# Side-chain changes in a minibinder against a DUF1820 family protein

A tryptophan, the only one in the target's sequence, lay on a strand at the binding site of this bacterial DUF1820 family protein. Tyrosines, a lysine and arginines shared the strands, with proline-containing loops nearby. The binder was a helical minibinder of 83 residues.

Target sequence: MATIRADFDSYKIWYYSAHPYEALIYVYKEGRYVGRIVFVKDDAAIPENASNPEPSIHYPLSRFEDVVGILRQEKPLYLHLNLANKIGTLATSELEPAGEQEGV

Starting binder sequence: MSASEQLVRLLVENGRRNRALFERYAELVAAGDEDGALSEMVSDLFSQENPDEYMDAYSGVRQVAEADSIRRVFREALRRLAQ

The two are predicted to dock like this:
Amino acid sequence: MATIRADFDSYKIWYYSAHPYEALIYVYKEGRYVGRIVFVKDDAAIPENASNPEPSIHYPLSRFEDVVGILRQEKPLYLHLNLANKIGTLATSELEPAGEQEGV
Amino acid sequence: MSASEQLVRLLVENGRRNRALFERYAELVAAGDEDGALSEMVSDLFSQENPDEYMDAYSGVRQVAEADSIRRVFREALRRLAQ
Repeated sequence: MATIRADFDSYKIWYYSAHPYEALIYVYKEGRYVGRIVFVKDDAAIPENASNPEPSIHYPLSRFEDVVGILRQEKPLYLHLNLANKIGTLATSELEPAGEQEGV
Repeated sequence: MSASEQLVRLLVENGRRNRALFERYAELVAAGDEDGALSEMVSDLFSQENPDEYMDAYSGVRQVAEADSIRRVFREALRRLAQ
């Protein structure tokens, strides 16, 4: 079973005014490009996630603020792609404590 | 001009300034690792100090999960650089 994991520590956003994609987020590890997160219109079919040539994880635009929220608040992160079922994931690299202590 | 031709021209111009890198990609292709060469090229281009022009052109060619259009662009750029 082949999977792709792309750890990253920084990102660059292209938020389009007029483009087939609504937004693209390029993710980097130590200055090296490792993958992208793509946002399509909410009423469009979500393209299948892929990893040729780079991991490309796709979301509807309605999830954009949630994804950016994760990027701004959580570290370290990675993109994960299961090549058999094409499930793509934005994931935290480590277990995070739950509960009332968040934000303090 | 088509999105594919725009990207081919950008790659050829980059390869003329960075011949050793594109010779490395060609070696990987000759060794049967085209997917590795393509992945390395995209990473090299997008990791440059000013990647915006490449990002813009690339997104015009690879708008969905389709890889064949990028492979065709890559092969054509390598072909022109070998001339």

All structures and binding effects described here were computed, and none was measured. Each variant carried one change to the parent, meaning the best design up to that point.

## 1. F46L

F46L greatly destabilized the modelled complex. In the parent, F46 on helix 3 rested against target Y26 and Y33, and its backbone hydrogen-bonded to target Y28. The variant could not be placed reliably, so its contacts were unknown. Leucine is hydrophobic too, but it probably lacked the broad, flat face needed to fit these tyrosines.

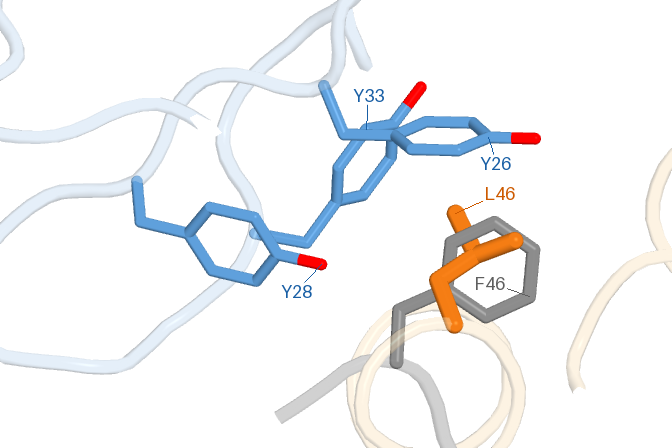
F46L beside target Y26, Y28 and Y33, with the old side chain in gray, the new one in orange and target residues in blue. These views use one predicted model apiece and draw its polar contacts as dashes; the discussion ignores those that don't recur across predictions.

## 2. V42M

The V42M variant was expected to bind far more weakly than the parent. V42, on helix 3, had nestled against target Y33 and P53, and methionine left the binder without a dependable pose. A compact valine may have suited a space that could not take a longer, flexible chain.

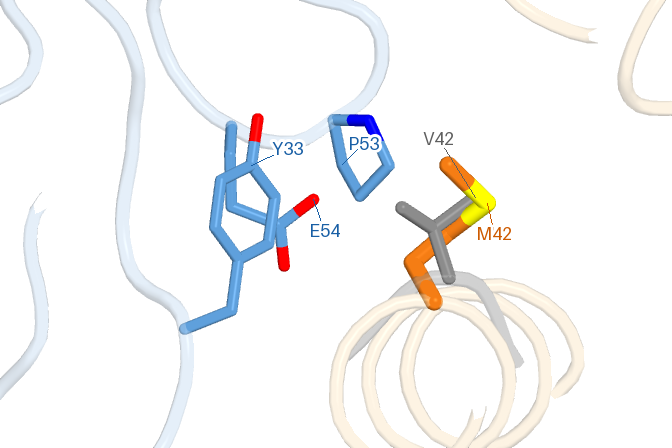
V42M with target Y33, P53 and E54.

## 3. S47W

The binder bearing S47W badly underperformed the parent in the predictions. S47 on helix 3 had lain against target R32 and hydrogen-bonded to the backbone of target Y33. No trustworthy arrangement emerged for the variant. Serine must come close to reach a backbone, so tryptophan probably both removed the bond and crowded the strand.

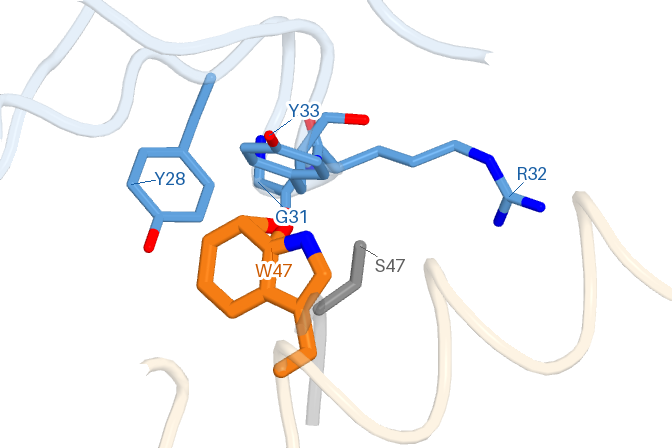
S47W with target Y28, G31, R32 and Y33.

## 4. E40L

Placed in the parent, E40L seemed highly unfavorable to modelled binding. E40 on helix 3 had only grazed target R32, and the variant's placement was uncertain. Losing a negative charge near that arginine may have mattered, but so faint a contact did not explain so large a loss.

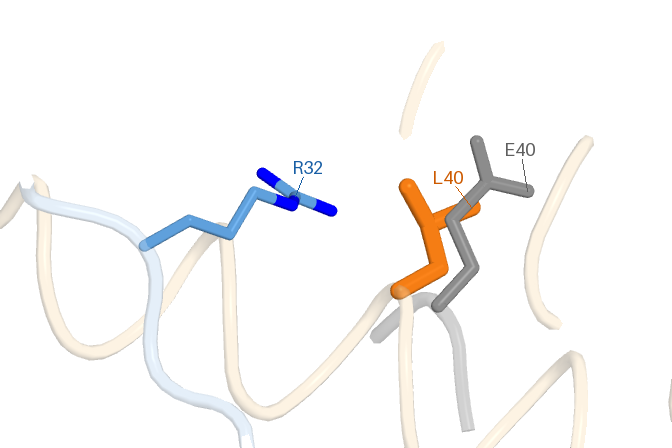
E40L near target R32, with the variant laid onto the parent's pose.

## 5. D56E

D56E was predicted to leave affinity about level with the parent's. Both acids at this helix 4 position leaned on the target's tryptophan, W14, although the variant lost the hydrogen bond from the backbone of binder R62 to target Y21. An extra methylene apparently offered the ring little new, and the change was not kept.

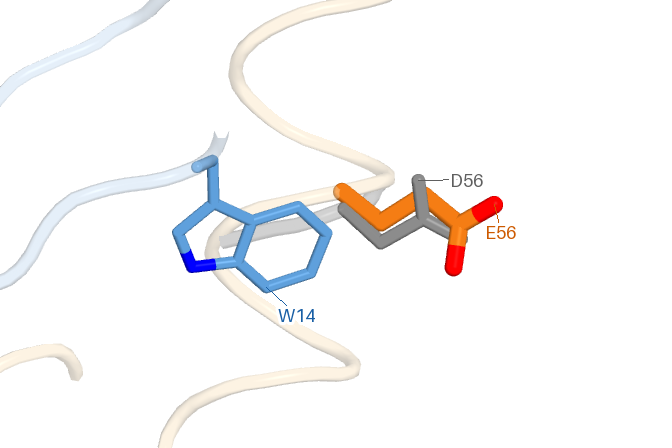
D56E beside target W14.

## 6. R71M

R71M was worth a look, because it improved predicted binding. R71 on helix 5 had hydrogen-bonded to target N52, whereas methionine made no lasting contact with the target. The contacts therefore did not explain the gain. This variant became the parent.

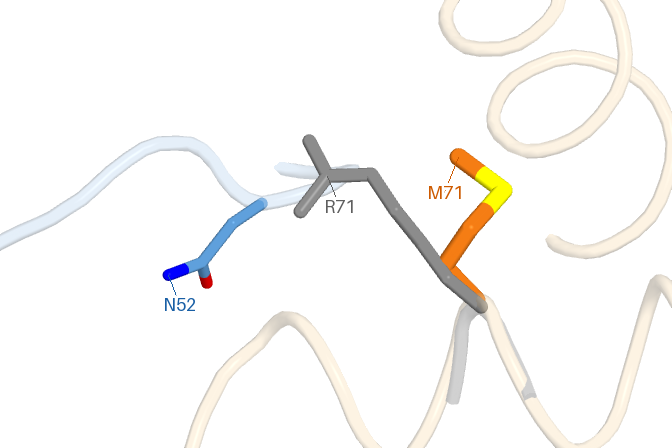
R71M with target N52.

## 7. D56Y

D56Y stabilized the modelled complex and was carried forward. Like the aspartate it replaced on helix 4, tyrosine lay against target W14. An aromatic ring plausibly made a better partner for the indole than either acid had.

Shifts elsewhere may also have contributed. Binder D35 met target N52, while binder V64 touched target V38 and bonded through its backbone to target R36. Binder Y58 lost its hold on target E54, and binder Q63 drew away from target P20.

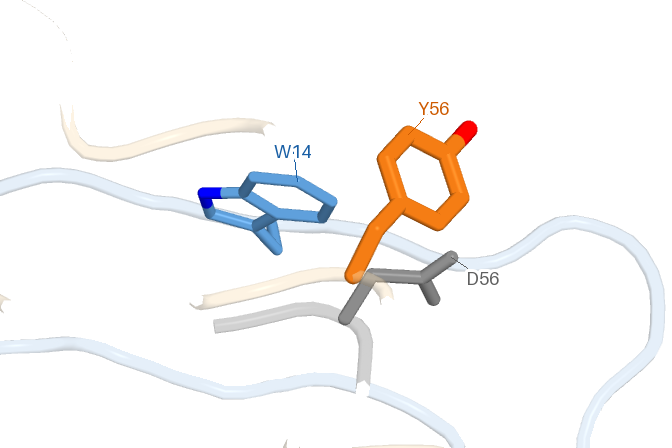
D56Y beside target W14.

## 8. S43R

The S43R variant was expected to bind about as tightly as the parent. S43 on helix 3 had hydrogen-bonded to target R32 and to the backbone of target Y33. Arginine merely brushed the target along R32 to V34 and P53 to P55. Either those light contacts made up for the loss or the serine's bonds had contributed little. The parent kept serine.

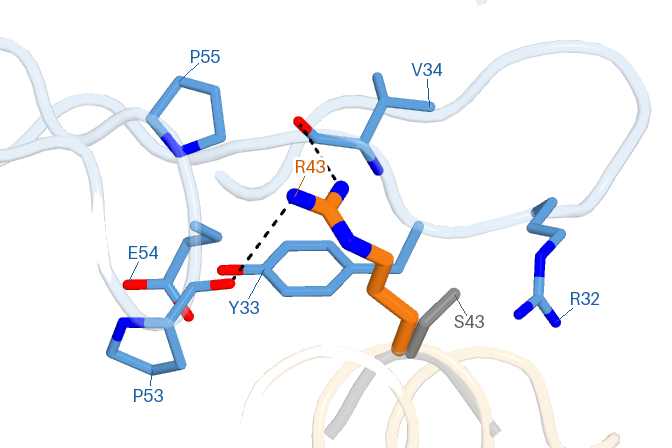
S43R with target R32, Y33, V34, P53, E54 and P55.

## 9. D52H

The binder bearing D52H fell far short of the parent in predicted binding. D52 on helix 4 had formed a salt bridge with target K12 while touching target W14. Histidine kept the tryptophan contact but lost the bridge, and binder M55 also parted from K12. Among other shifts, binder Y58 regained target E54. Histidine, being mostly neutral, probably could not replace a negative charge opposite the lysine.

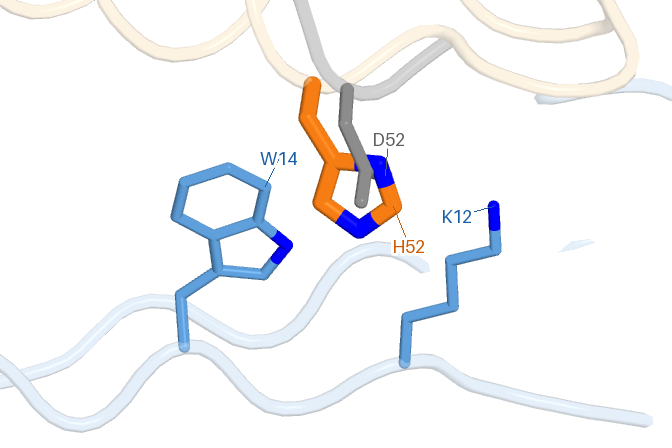
D52H with target K12 and W14.

## 10. R62D

In the model, R62D appeared strongly unfavorable to binding. R62 on helix 4 had formed a salt bridge with target E54, bonded through its backbone to target Y21, and lain against target R36 despite their like charges.

Aspartate made a salt bridge with R36 and a hydrogen bond to Y21, but gave up E54. Binder D35 and S39 also lost contacts with target N52 and P53, and binder V64 lost its bond to R36. Holding the target's N52 to E54 loop seemingly mattered more than relieving an apparent repulsion.

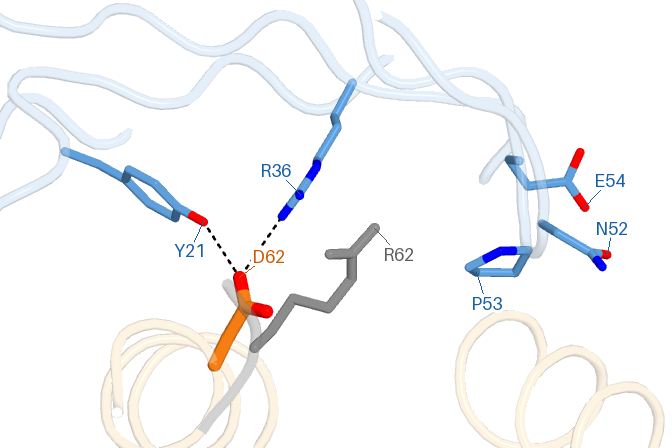
R62D with target Y21, R36, N52, P53 and E54.

## 11. Y58I

Compared with the parent, Y58I was predicted to reduce affinity sharply. Y58 on helix 4 had only skimmed target P53 and E54 in this parent, although it had hydrogen-bonded to E54 in the starting design. The variant found no reliable binding position. Those slight contacts hardly accounted for the loss, and the ring may also have supported the binder's own helices in a way that branched isoleucine could not.

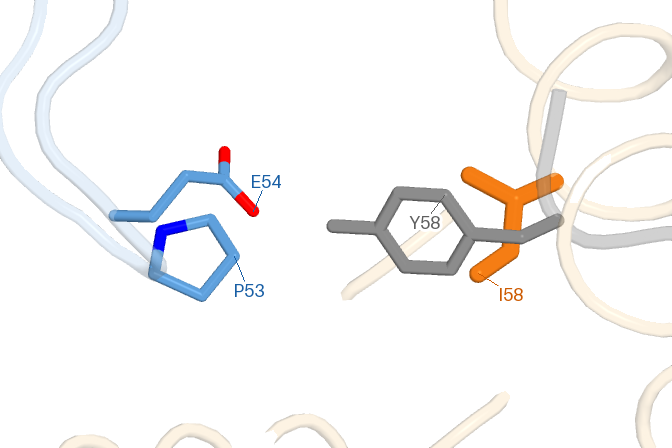
Y58I near target P53 and E54, with the variant laid onto the parent's pose.

## 12. L38Y

L38Y deserved a look, because it severely impaired predicted binding. L38 on helix 3 had sat against target P53, a natural pairing of two nonpolar side chains. With tyrosine, the complex could not be modelled with confidence. The longer, rigid side chain and its polar tip may have fitted poorly beside the proline.

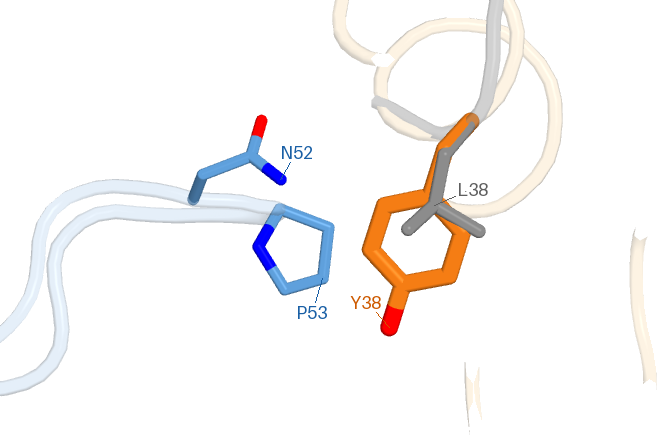
L38Y near target N52 and P53, with the variant laid onto the parent's pose.

## 13. D52A

D52A greatly destabilized the computed complex. Alanine on helix 4 still touched target W14, but the salt bridge to target K12 disappeared, as did the contact of binder M55 with that lysine. New contacts from binder Y56 and Y58 did not compensate. A small side chain and a larger ring had now fared alike here, which pointed to the missing charge as the shared cause.

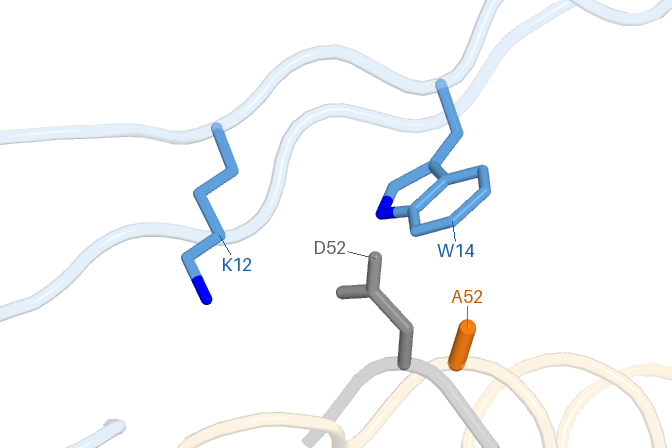
D52A with target K12 and W14.

## 14. A65M

The binder bearing A65M underperformed the parent in the predictions. A65, in the loop after helix 4, had lightly touched target P47, E48, A50 and H58, while methionine held no steady contact. Its binder neighbor V64 lost target R36 and V38, and binder S39 lost its packing against target P53, although binder Y58 gained contacts. The longer side chain may have nudged the binder's loop out of place.

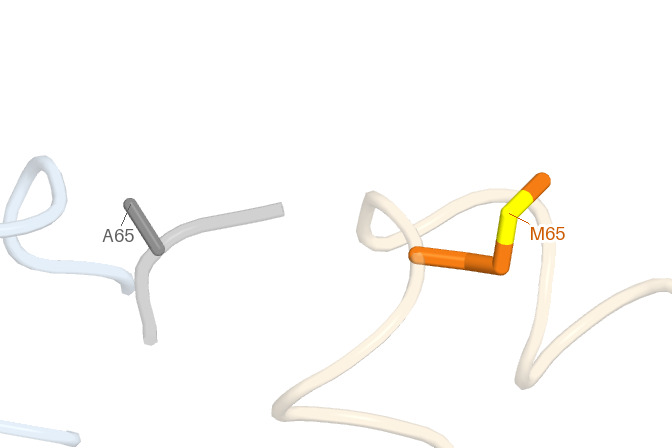
A65M, with the parent laid onto the variant's pose and no target residue near enough to draw.

## 15. V64L

V64L seemed unfavorable to computed binding when placed in the parent. In the same loop, V64 had fitted against target Y21, V38, P47 and H58, with its backbone bonded to target R36. Leucine maintained none of these, and binder D35 and S39 lost packing against target N52 and P53. Both side chains are hydrophobic, so size or branching was the likely difference.

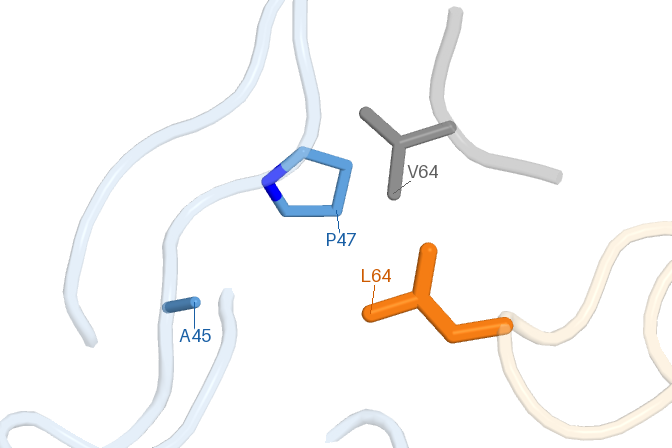
V64L near target A45 and P47, with the parent laid onto the variant's pose.

## 16. Q63A

Q63A was predicted to enhance affinity over the parent. Q63, at the end of helix 4, had scarcely reached target Y21 and R36. Alanine settled against target P20 and Y21 and hydrogen-bonded to Y21 through its backbone, suggesting that a smaller side chain allowed a closer approach.

Binder D35 and Y58 also gained hydrogen bonds to target N52 and E54, while binder V64 lost target R36, V38 and P47. This variant became the parent.

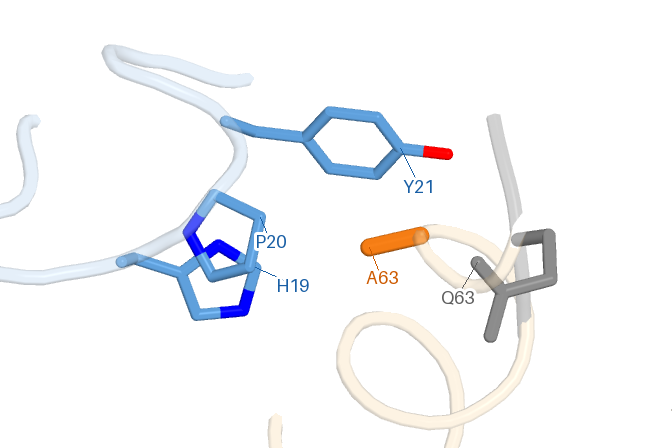
Q63A with target H19, P20 and Y21.

## 17. M71R

M71R was predicted to roughly preserve the parent's affinity. It returned the original arginine to helix 5 and restored the hydrogen bond to target N52, where methionine had made no lasting contact. Methionine was retained, but its earlier advantage did not recur, so that gain may have depended on the rest of the sequence.

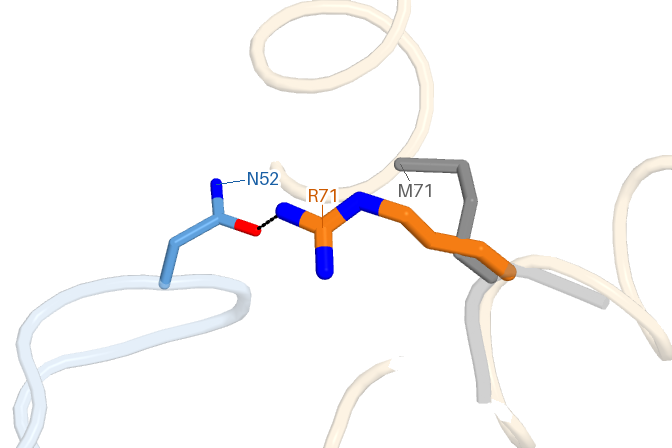
M71R with target N52.

## The best design and what the target favored

The best design carried D56Y, Q63A and R71M. It ranked far above the start in predicted binding, and its interface was modelled with confidence.

Final binder sequence: MSASEQLVRLLVENGRRNRALFERYAELVAAGDEDGALSEMVSDLFSQENPDEYMYAYSGVRAVAEADSIMRVFREALRRLAQ

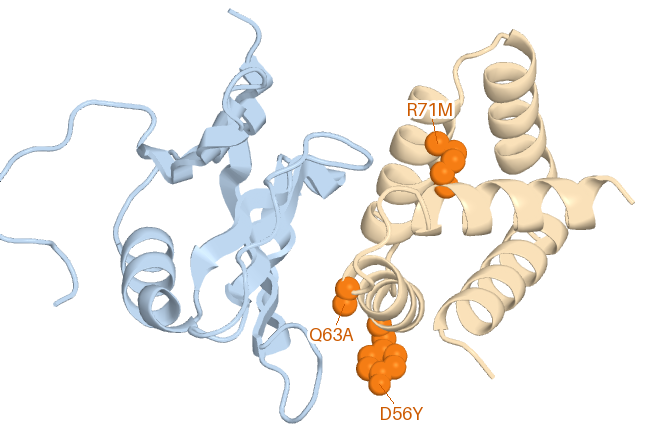
The whole final complex, with the target in pale blue, the binder in pale orange and the side chains that differ from the start as orange spheres.

The predictions favored an interface carried by binder helices 3 and 4. On helix 3, they preferred leucine at 38 and compact valine at 42 against target P53, aromatic phenylalanine at 46 against target Y26 and Y33, and small serine at 47 beside the target backbone. Position 43 tolerated arginine, whereas glutamate at 40 was much preferred to leucine for reasons that remained unclear.

On helix 4, they favored an acid at 52 for target K12, an aromatic ring at 56 for target W14, tyrosine at 58 and arginine at 62 for target E54, and small alanine at 63 against target P20 and Y21. The following loop did best with its short valine at 64 and alanine at 65. The preference for methionine at 71 was less certain.

The predictions argued against adding bulk at binder positions 38, 42, 47, 64 and 65, replacing the rings at 46 and 58 with aliphatic chains, removing the acids at 40 and 52, or reversing the charge at 62, even to make a new salt bridge.